The target is a 3'(2'),5'-bisphosphate nucleotidase of the CysQ family from Xanthomonas, and the sequence shown may be only one domain of it. Enzymes of this family remove a phosphate from small nucleotides. The binder is a nanobody. Both the structures and the binding outcomes below are computed, and none of them has been measured.

Target sequence: HAAWEQRQYWTSYWLVDPLDGTREFVKRNGEFSVNIALIHMGAPVLGVVQAPVDGRVWYAARGENAFRRDGDRDEMLHTRTPAATPLRVAASRSHRDARTAAALERMGEIDVVAQGSSLKFCRIAEGDLDVYPRFGPTSEWDTAAGQCVLHAAGGVLLAGASGKPFRYNRRDTLLNGDFIALGDPNLPWRDWLA

Starting nanobody: QVQLQESGGGLVQAGGSLRLSCAASGSTSSIFFMGWYRQAPGKEREFVAGILIVGITFYADSVKGRFTISRDNDTVYLQMNSLKPEDTAVYYCAADFYGGLVSLFAPAYWGQGTQVTVSS

This is the structural model for those sequences.
């Protein structure tokens, strides 16, 4: 991908998964999502997430509704708002660090659901999950498309440090910090990440 | 590794229609995006329409409602209706592949271009 010296001046660009042989093998086994985002002035304006095995596509343009395409049908997406207890929380199976455990404990009644990849954002956008806290690095292409879809469905993806949505291609690193994704923006997420 | 071959350009009167085609060949499995760009004499090349591998389409404002992009396997089409003299340009097919950050205005692969001329 382009070096910071070139890309720092781009105003509109695609933010897409890198593709290599290992990723194509994982896609054939169904554990992977394809993420494509169009970024304008640091924010996602188009987001597309695809589940490669069954071909489902979640997509949105900023300011418009979010949709899932399943075959030849498009279904409009909405998050579960207001949220209800127990909260349905996506947590990584392989990373049950102390920060994740503490956040989950503070949420009260929860159902923890294991889900891999950017499909966590899509399931929140569908109203099937409510919360996804993530501690530790992710790449900008892991979050940009999901952010676009989730926001268009009524949810939010917020950087833990700022409490604001991620901006993209604003630094020489392409790694995100901690974040939390919510279906219901009124949830008391700051209490959970304290 | 990818070659793009356009066809369908020509001369047409204002209000008329043309259909451009672009066939992709070679290592096409890594392509996430195909699209059309155009360049009029003395102007910068501009984006016209694009289609993602998953079938999602998008358009420049200047052509919305008049142009339609579609795809059949590795061939992409641009149906251009209600053509205006300002649509006169060399039209280029372009493709890009998965690679992290990819400039919208510098796709990795380009066709040779096909001339579209709209007379008043």

Numbering simply runs along each chain, so it won't match standard antibody schemes.

The site is mostly greasy strand surface on the target: W14, V16, V34, I36, L38, L46, V48 and V57, with W10, Y13, L15 and L174 adding to it. Polar and charged residues such as S12, D17, Q50, R7, R69 and N169 are mixed in. In the starting model, the nanobody's F32 and F33 (CDR1) and L52, V54, I56 and F58 (CDR2) cover much of this surface. CDR3 supplies Y98 through L104, and the backbones of G100 and V102 hydrogen-bond with the backbones of the target's V16 and W14.

Trial 1: Y98F, L101I, F105H

All three mutations are in CDR3. Y98 sits on the target's L19, V34 and I36, while L101 reaches Y13, L15, W141, N169 and L174. F105 has no steady contact with the target.

The trio is predicted to be helpful and becomes the current lead. F98 now rests on V16, P18, V34 and I36, and I101 touches H1, R7, W10, Y13, L15, N169 and L174. H105 only grazes S12, and L104 gains a backbone-to-backbone hydrogen bond with S12. Losing the tyrosine's hydroxyl may suit the greasy patch around F98, but the three changes can't be separated.

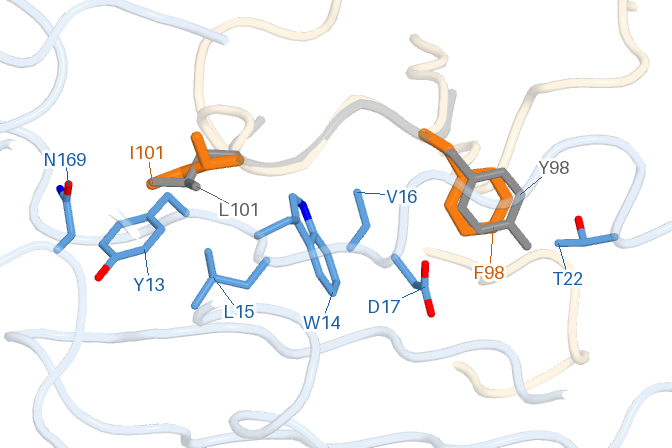
Y98F and L101I near the target's Y13, L15, V16 and N169, with old side chains in gray, new ones in orange and target residues in blue. Here and below, any dashes link polar atoms that lie close in one sampled model; the discussion ignores those that don't recur across predictions.

Trial 2: S103W

S103, in CDR3, is a small polar residue resting against the target's W10. The mutation puts the largest natural side chain there.

This one is predicted to be very harmful, so the current lead stays. W103 leaves W10 for Y13, and neighboring I101 loses R7 and N169. The likely reason is bulk: the large ring seems to fit only at its neighbor's expense.

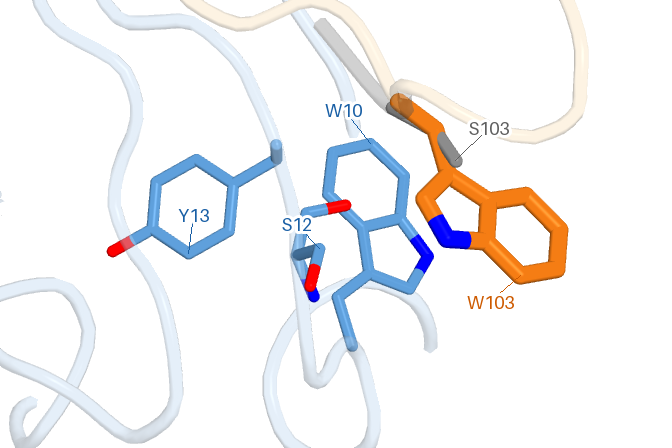
S103W beside the target's W10, S12 and Y13.

Trial 3: F98W, L104R

F98 packs against the target's V16, P18, V34 and I36. L104 touches S12 and W14, and its backbone hydrogen-bonds with that of S12. One mutation enlarges an aromatic residue, and the other swaps a greasy side chain for a charged one.

Together they are predicted to be harmful, though not drastically, and neither is kept. W98 holds all of F98's contacts and adds D17. R104 keeps the backbone bond and touches S12 and L38, but no longer W14. A positive charge on a largely greasy patch is a plausible cost, though the pair doesn't show which mutation matters more.

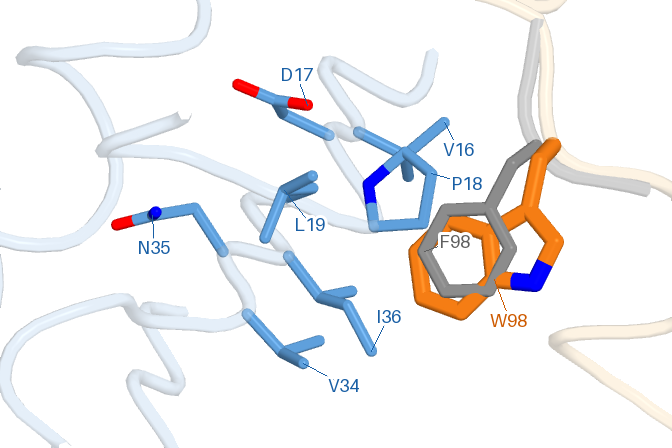
F98W near the target's V16, D17, P18, V34 and I36.

Trial 4: I101R

In the current lead, I101 is the best-connected side chain in CDR3, touching the target's H1, R7, W10, Y13, L15, N169 and L174. The mutation replaces it with a long, positively charged arginine.

I101R is predicted to be very harmful, and I101 stays. Only the contacts with Y13 and L15 remain. Arginine probably pays a price for bringing its charge into a partly greasy pocket that already has the target's R7 nearby.

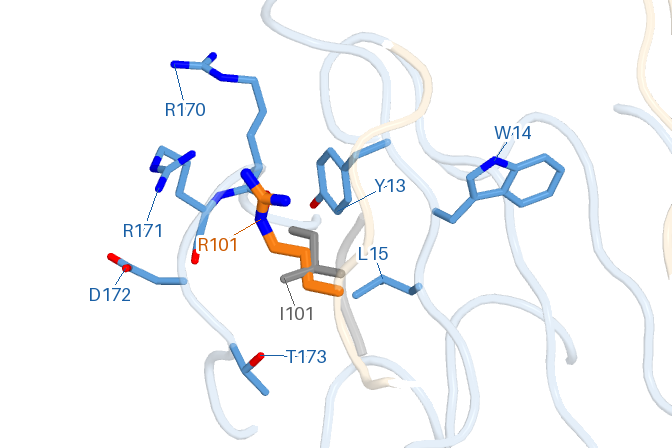
I101R near the target's Y13, W14, L15 and R170.

Trial 5: S103L

Back at S103, which rests on the target's W10, the mutation now brings in a mid-sized greasy side chain, much smaller than tryptophan.

The prediction is again very harmful, and the serine remains. L103 still touches W10, and no other listed contact changes, so the contacts don't explain the size of the drop. Leucine is both larger and greasier than serine, and either property could be the problem.

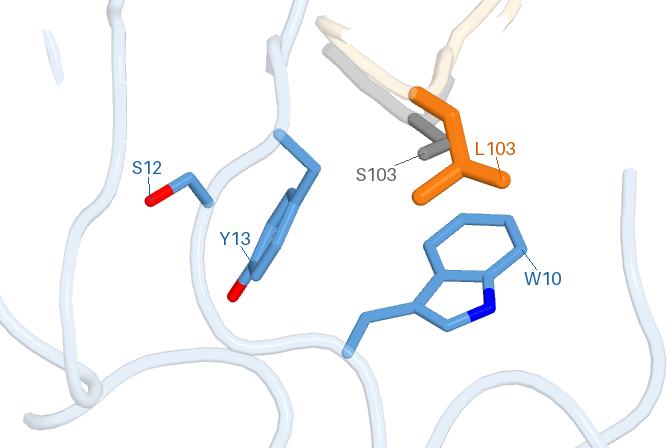
S103L beside the target's W10, S12 and Y13.

Trial 6: I31M, F98L, L104N

I31, in CDR1, has no steady contact with the target. F98 covers V16, P18, V34 and I36, and L104 touches S12 and W14 while its backbone bonds to that of S12. The mutations bring in a flexible methionine, a non-aromatic leucine and a polar asparagine.

As a set, they are predicted to be very harmful, and the current lead is unchanged. The model doesn't settle on a reliable placement, so there are no new contacts to interpret. Losing the aromatic ring at 98 and the greasy side chain at 104 may both contribute, but the trial can't divide the blame.

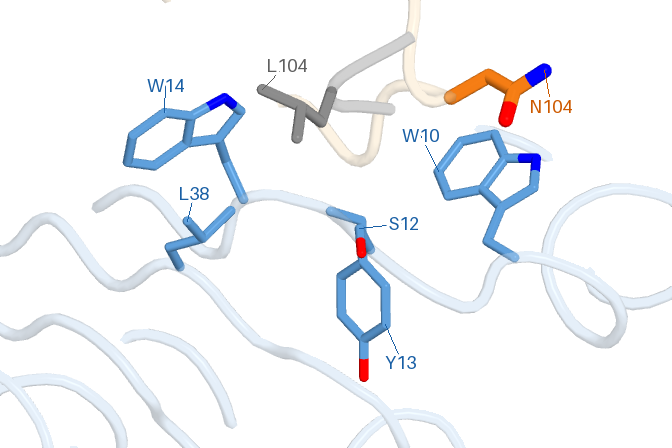
L104N laid onto the earlier design's pose, near the target's S12, Y13, W14 and L38.

Trial 7: F32L, I53L, G100A

F32, in CDR1, packs on the target's W14, V16 and I36. I53, in CDR2, has no steady contact. G100, in CDR3, bonds backbone to backbone with V16. All three mutations look conservative on paper.

Even so, the combination is predicted to be very harmful and is dropped. The model again finds no dependable pose. Leucine lacks the flat aromatic ring that F32 offers, and alanine adds bulk at G100, but nothing here isolates either effect.

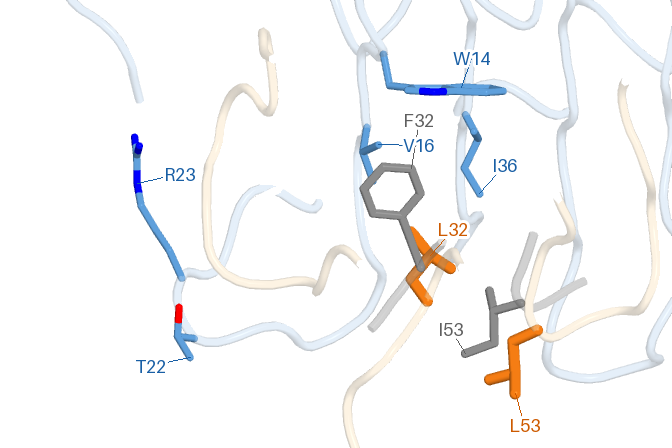
F32L and I53L near the target's W14, V16 and I36.

Trial 8: V54I, V102S

V54, in CDR2, touches the target's Q50 and V57. V102, in CDR3, packs on W14 and shares a backbone-to-backbone hydrogen bond with it. One mutation lengthens a greasy side chain, and the other makes a greasy position small and polar.

The pair is predicted to be helpful, and both mutations join the current lead. I54 now packs on V48. S102 gives up its side-chain contact with W14 but keeps the backbone bond, which suggests that the backbone does the essential work at 102. How much each mutation contributes is unknown.

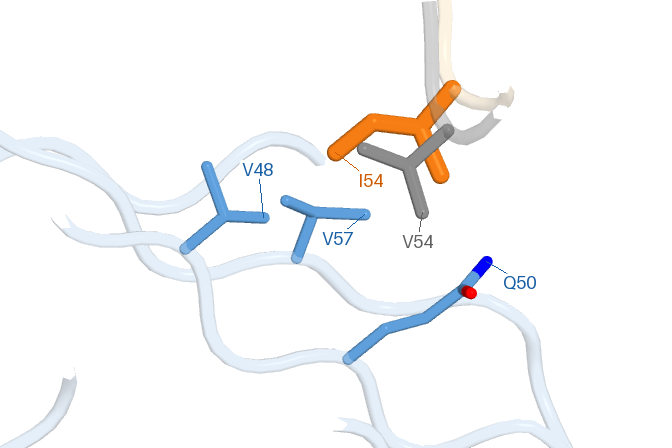
V54I near the target's V48, Q50 and V57.

Trial 9: F32L, S102T

F32 still covers the target's W14, V16 and I36, and S102 holds its backbone bond with W14. The mutations are a leucine in CDR1 and a slightly larger polar residue in CDR3.

Here the prediction is very harmful, and neither mutation is carried forward. T102 keeps the backbone bond, but L32 has only a faint contact with V16. F98 also shifts, gaining W14 and losing V34 and I36. The lost aromatic surface at 32 is the likelier cause, though S102T isn't cleared.

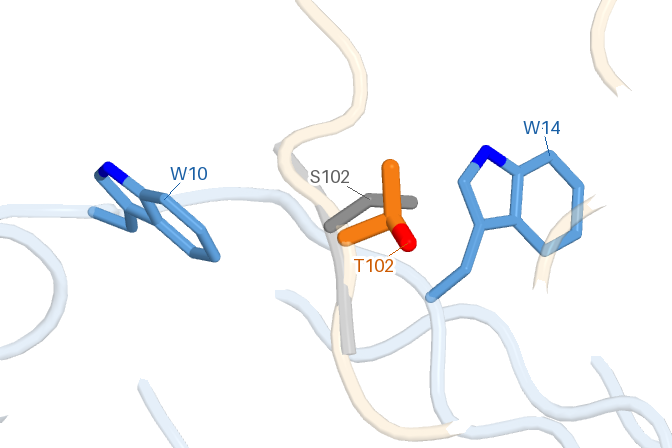
S102T near the target's W10 and W14.

Trial 10: M34I

M34 belongs to CDR1 but has no steady contact with the target. The mutation exchanges a flexible greasy side chain for a branched one.

M34I is predicted to be helpful and enters the current lead. I34 doesn't touch the target either, and I101 even loses W10, so the contacts don't explain the gain. A better fit within the nanobody itself is possible, but that is a guess.

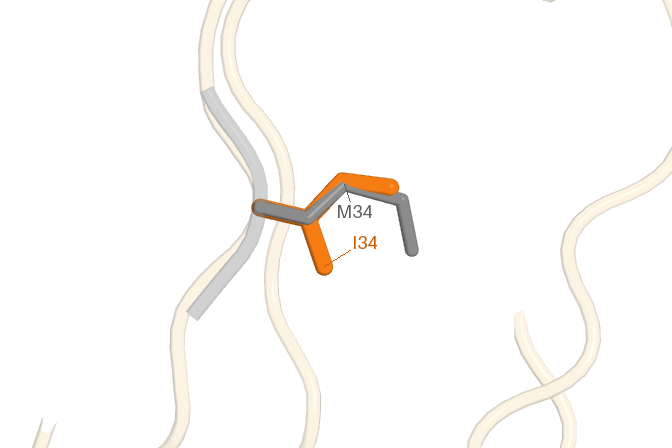
M34I within the nanobody, with no target residue close enough to be drawn.

Trial 11: L104Y

L104 now packs on the target's S12, W14 and L38, and keeps its backbone bond with S12. The mutation offers a larger aromatic side chain with a hydroxyl.

It is predicted to be very harmful, and L104 stays. Y104 reproduces every contact of the leucine, and the only listed loss is F58's touch on L38. That seems too little to account for the drop, although tyrosine's extra size or its hydroxyl may fit poorly.

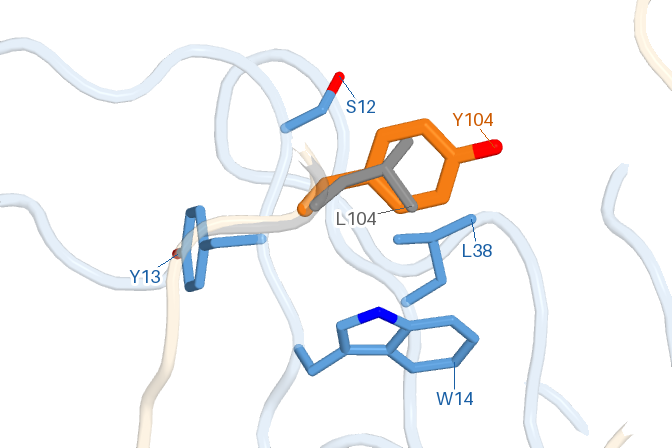
L104Y near the target's S12, Y13, W14 and L38.

Trial 12: L52A

L52, in CDR2, packs on the target's W14 and I36. The mutation trims it to a single methyl group and changes nothing else.

L52A is predicted to be very harmful, so the leucine is retained. A52 has no steady contact with the target. Lost greasy surface is the simplest explanation, and no second mutation complicates it.

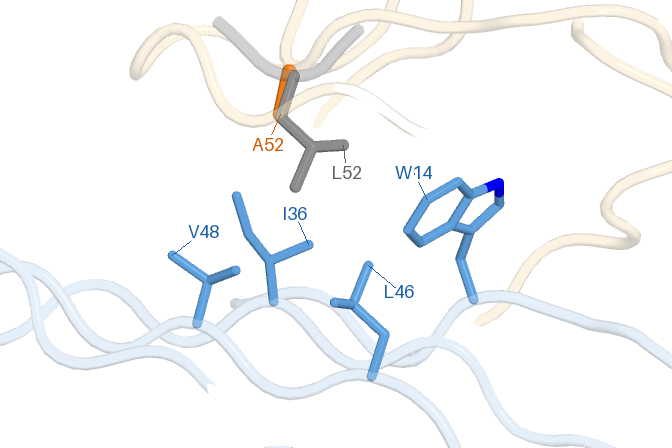
L52A near the target's W14, I36, L46 and V48.

Trial 13: F32V, F58L

F32 packs on the target's W14, V16 and I36, and F58, in CDR2, on W14, L38 and L46. Both mutations replace an aromatic ring with a smaller greasy side chain.

The double mutation is predicted to be very harmful and goes no further. V32 only brushes I36, while L58 keeps W14 and L46 but loses L38. F98 gives up L19, V34 and I36 for W14. The smaller side chains probably leave the greasy surface less well covered, with the larger contact loss at 32.

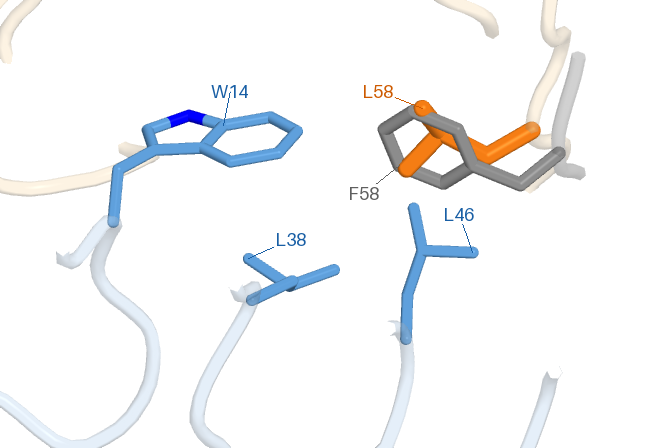
F58L near the target's W14, L38 and L46.

Trial 14: I101G

I101 touches the target's H1, R7, Y13, L15, N169 and L174. Where the earlier arginine added charge, glycine removes the side chain altogether.

The mutation is predicted to be very harmful, and I101 stays. G101 has no steady contact, and the backbone bond between G100 and V16 disappears too. With no side chain, nothing fills the pocket.

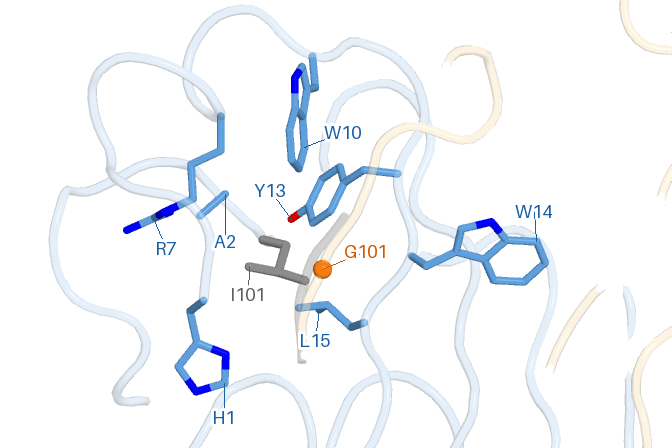
I101G near the target's R7, W10, Y13 and L15.

Trial 15: F32M, L52K, F98L

F32 packs on the target's W14, V16 and I36, L52 on W14 and I36, and F98 on V16, L19, V34 and I36. The mutations remove two aromatic rings and add a positive charge.

Together they are predicted to be very harmful, and all three are left out. No trustworthy pose emerges. Lysine's charge is a poor match for W14 and I36, and two rings are lost as well, but the shares can't be assigned.

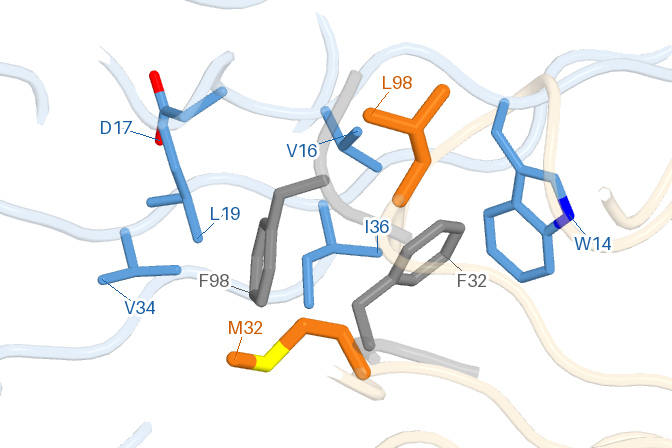
F32M and F98L laid onto the earlier design's pose, near the target's W14, V16, V34 and I36.

Trial 16: I54A

I54, in CDR2, packs on the target's V48 and V57. The mutation cuts it back to a small methyl side chain.

I54A is predicted to be helpful and replaces I54 in the current lead. A54 still touches V57, and its backbone now hydrogen-bonds to R69. I53 picks up I36 and Q50, while L52 loses I36 but keeps W14. The smaller side chain may let this loop settle closer to the target.

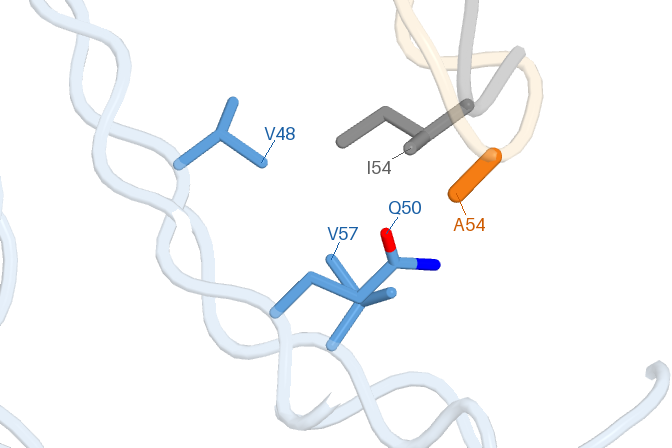
I54A near the target's V48, Q50 and V57.

The overall best

The best design is the one that emerges from I54A. It carries M34I, V54A, Y98F, L101I, V102S and F105H, and is predicted to be far better than the starting nanobody, with a confidently modelled interface.

Final nanobody: QVQLQESGGGLVQAGGSLRLSCAASGSTSSIFFIGWYRQAPGKEREFVAGILIAGITFYADSVKGRFTISRDNDTVYLQMNSLKPEDTAVYYCAADFFGGISSLHAPAYWGQGTQVTVSS

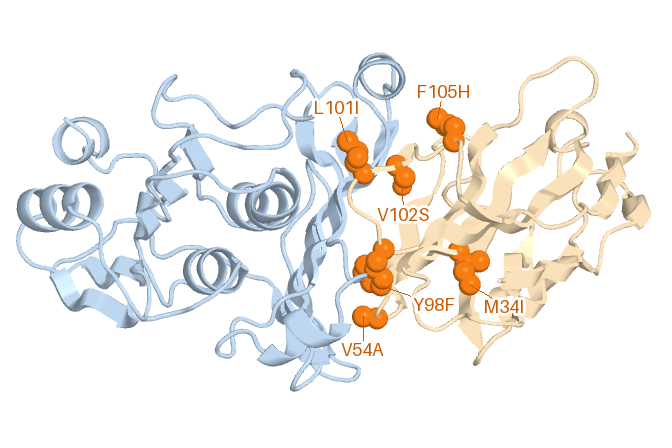
The whole final complex, with the target in pale blue, the nanobody in pale orange and the side chains that differ from the start as orange spheres.

What this target wants from a binder

The predictions favor broad, greasy contact with the target's W14, V16, V34 and I36. F32 and F98 provide much of it. Every trial replacing F32 with a smaller, non-aromatic residue fares badly, as does every trial with F98L, but always alongside other mutations. L52 has cleaner evidence: it should stay greasy and large enough to reach W14.

Position 101 needs a mid-sized greasy side chain, since both a charge and an empty space are predicted to be very harmful. Position 103 favors small, polar serine over leucine or tryptophan. At 104, leucine is the safest choice: tyrosine fails alone, while arginine and asparagine fail in company.

Position 102 tolerates serine while its backbone bonds with W14, and position 54 does well with alanine. The main things to avoid are charge on the greasy patch, bulk at 103 and lost side-chain surface at 52 or 101. Matching contacts are no guarantee, as L104Y shows, and a residue that never touches the target, such as I34, can still matter.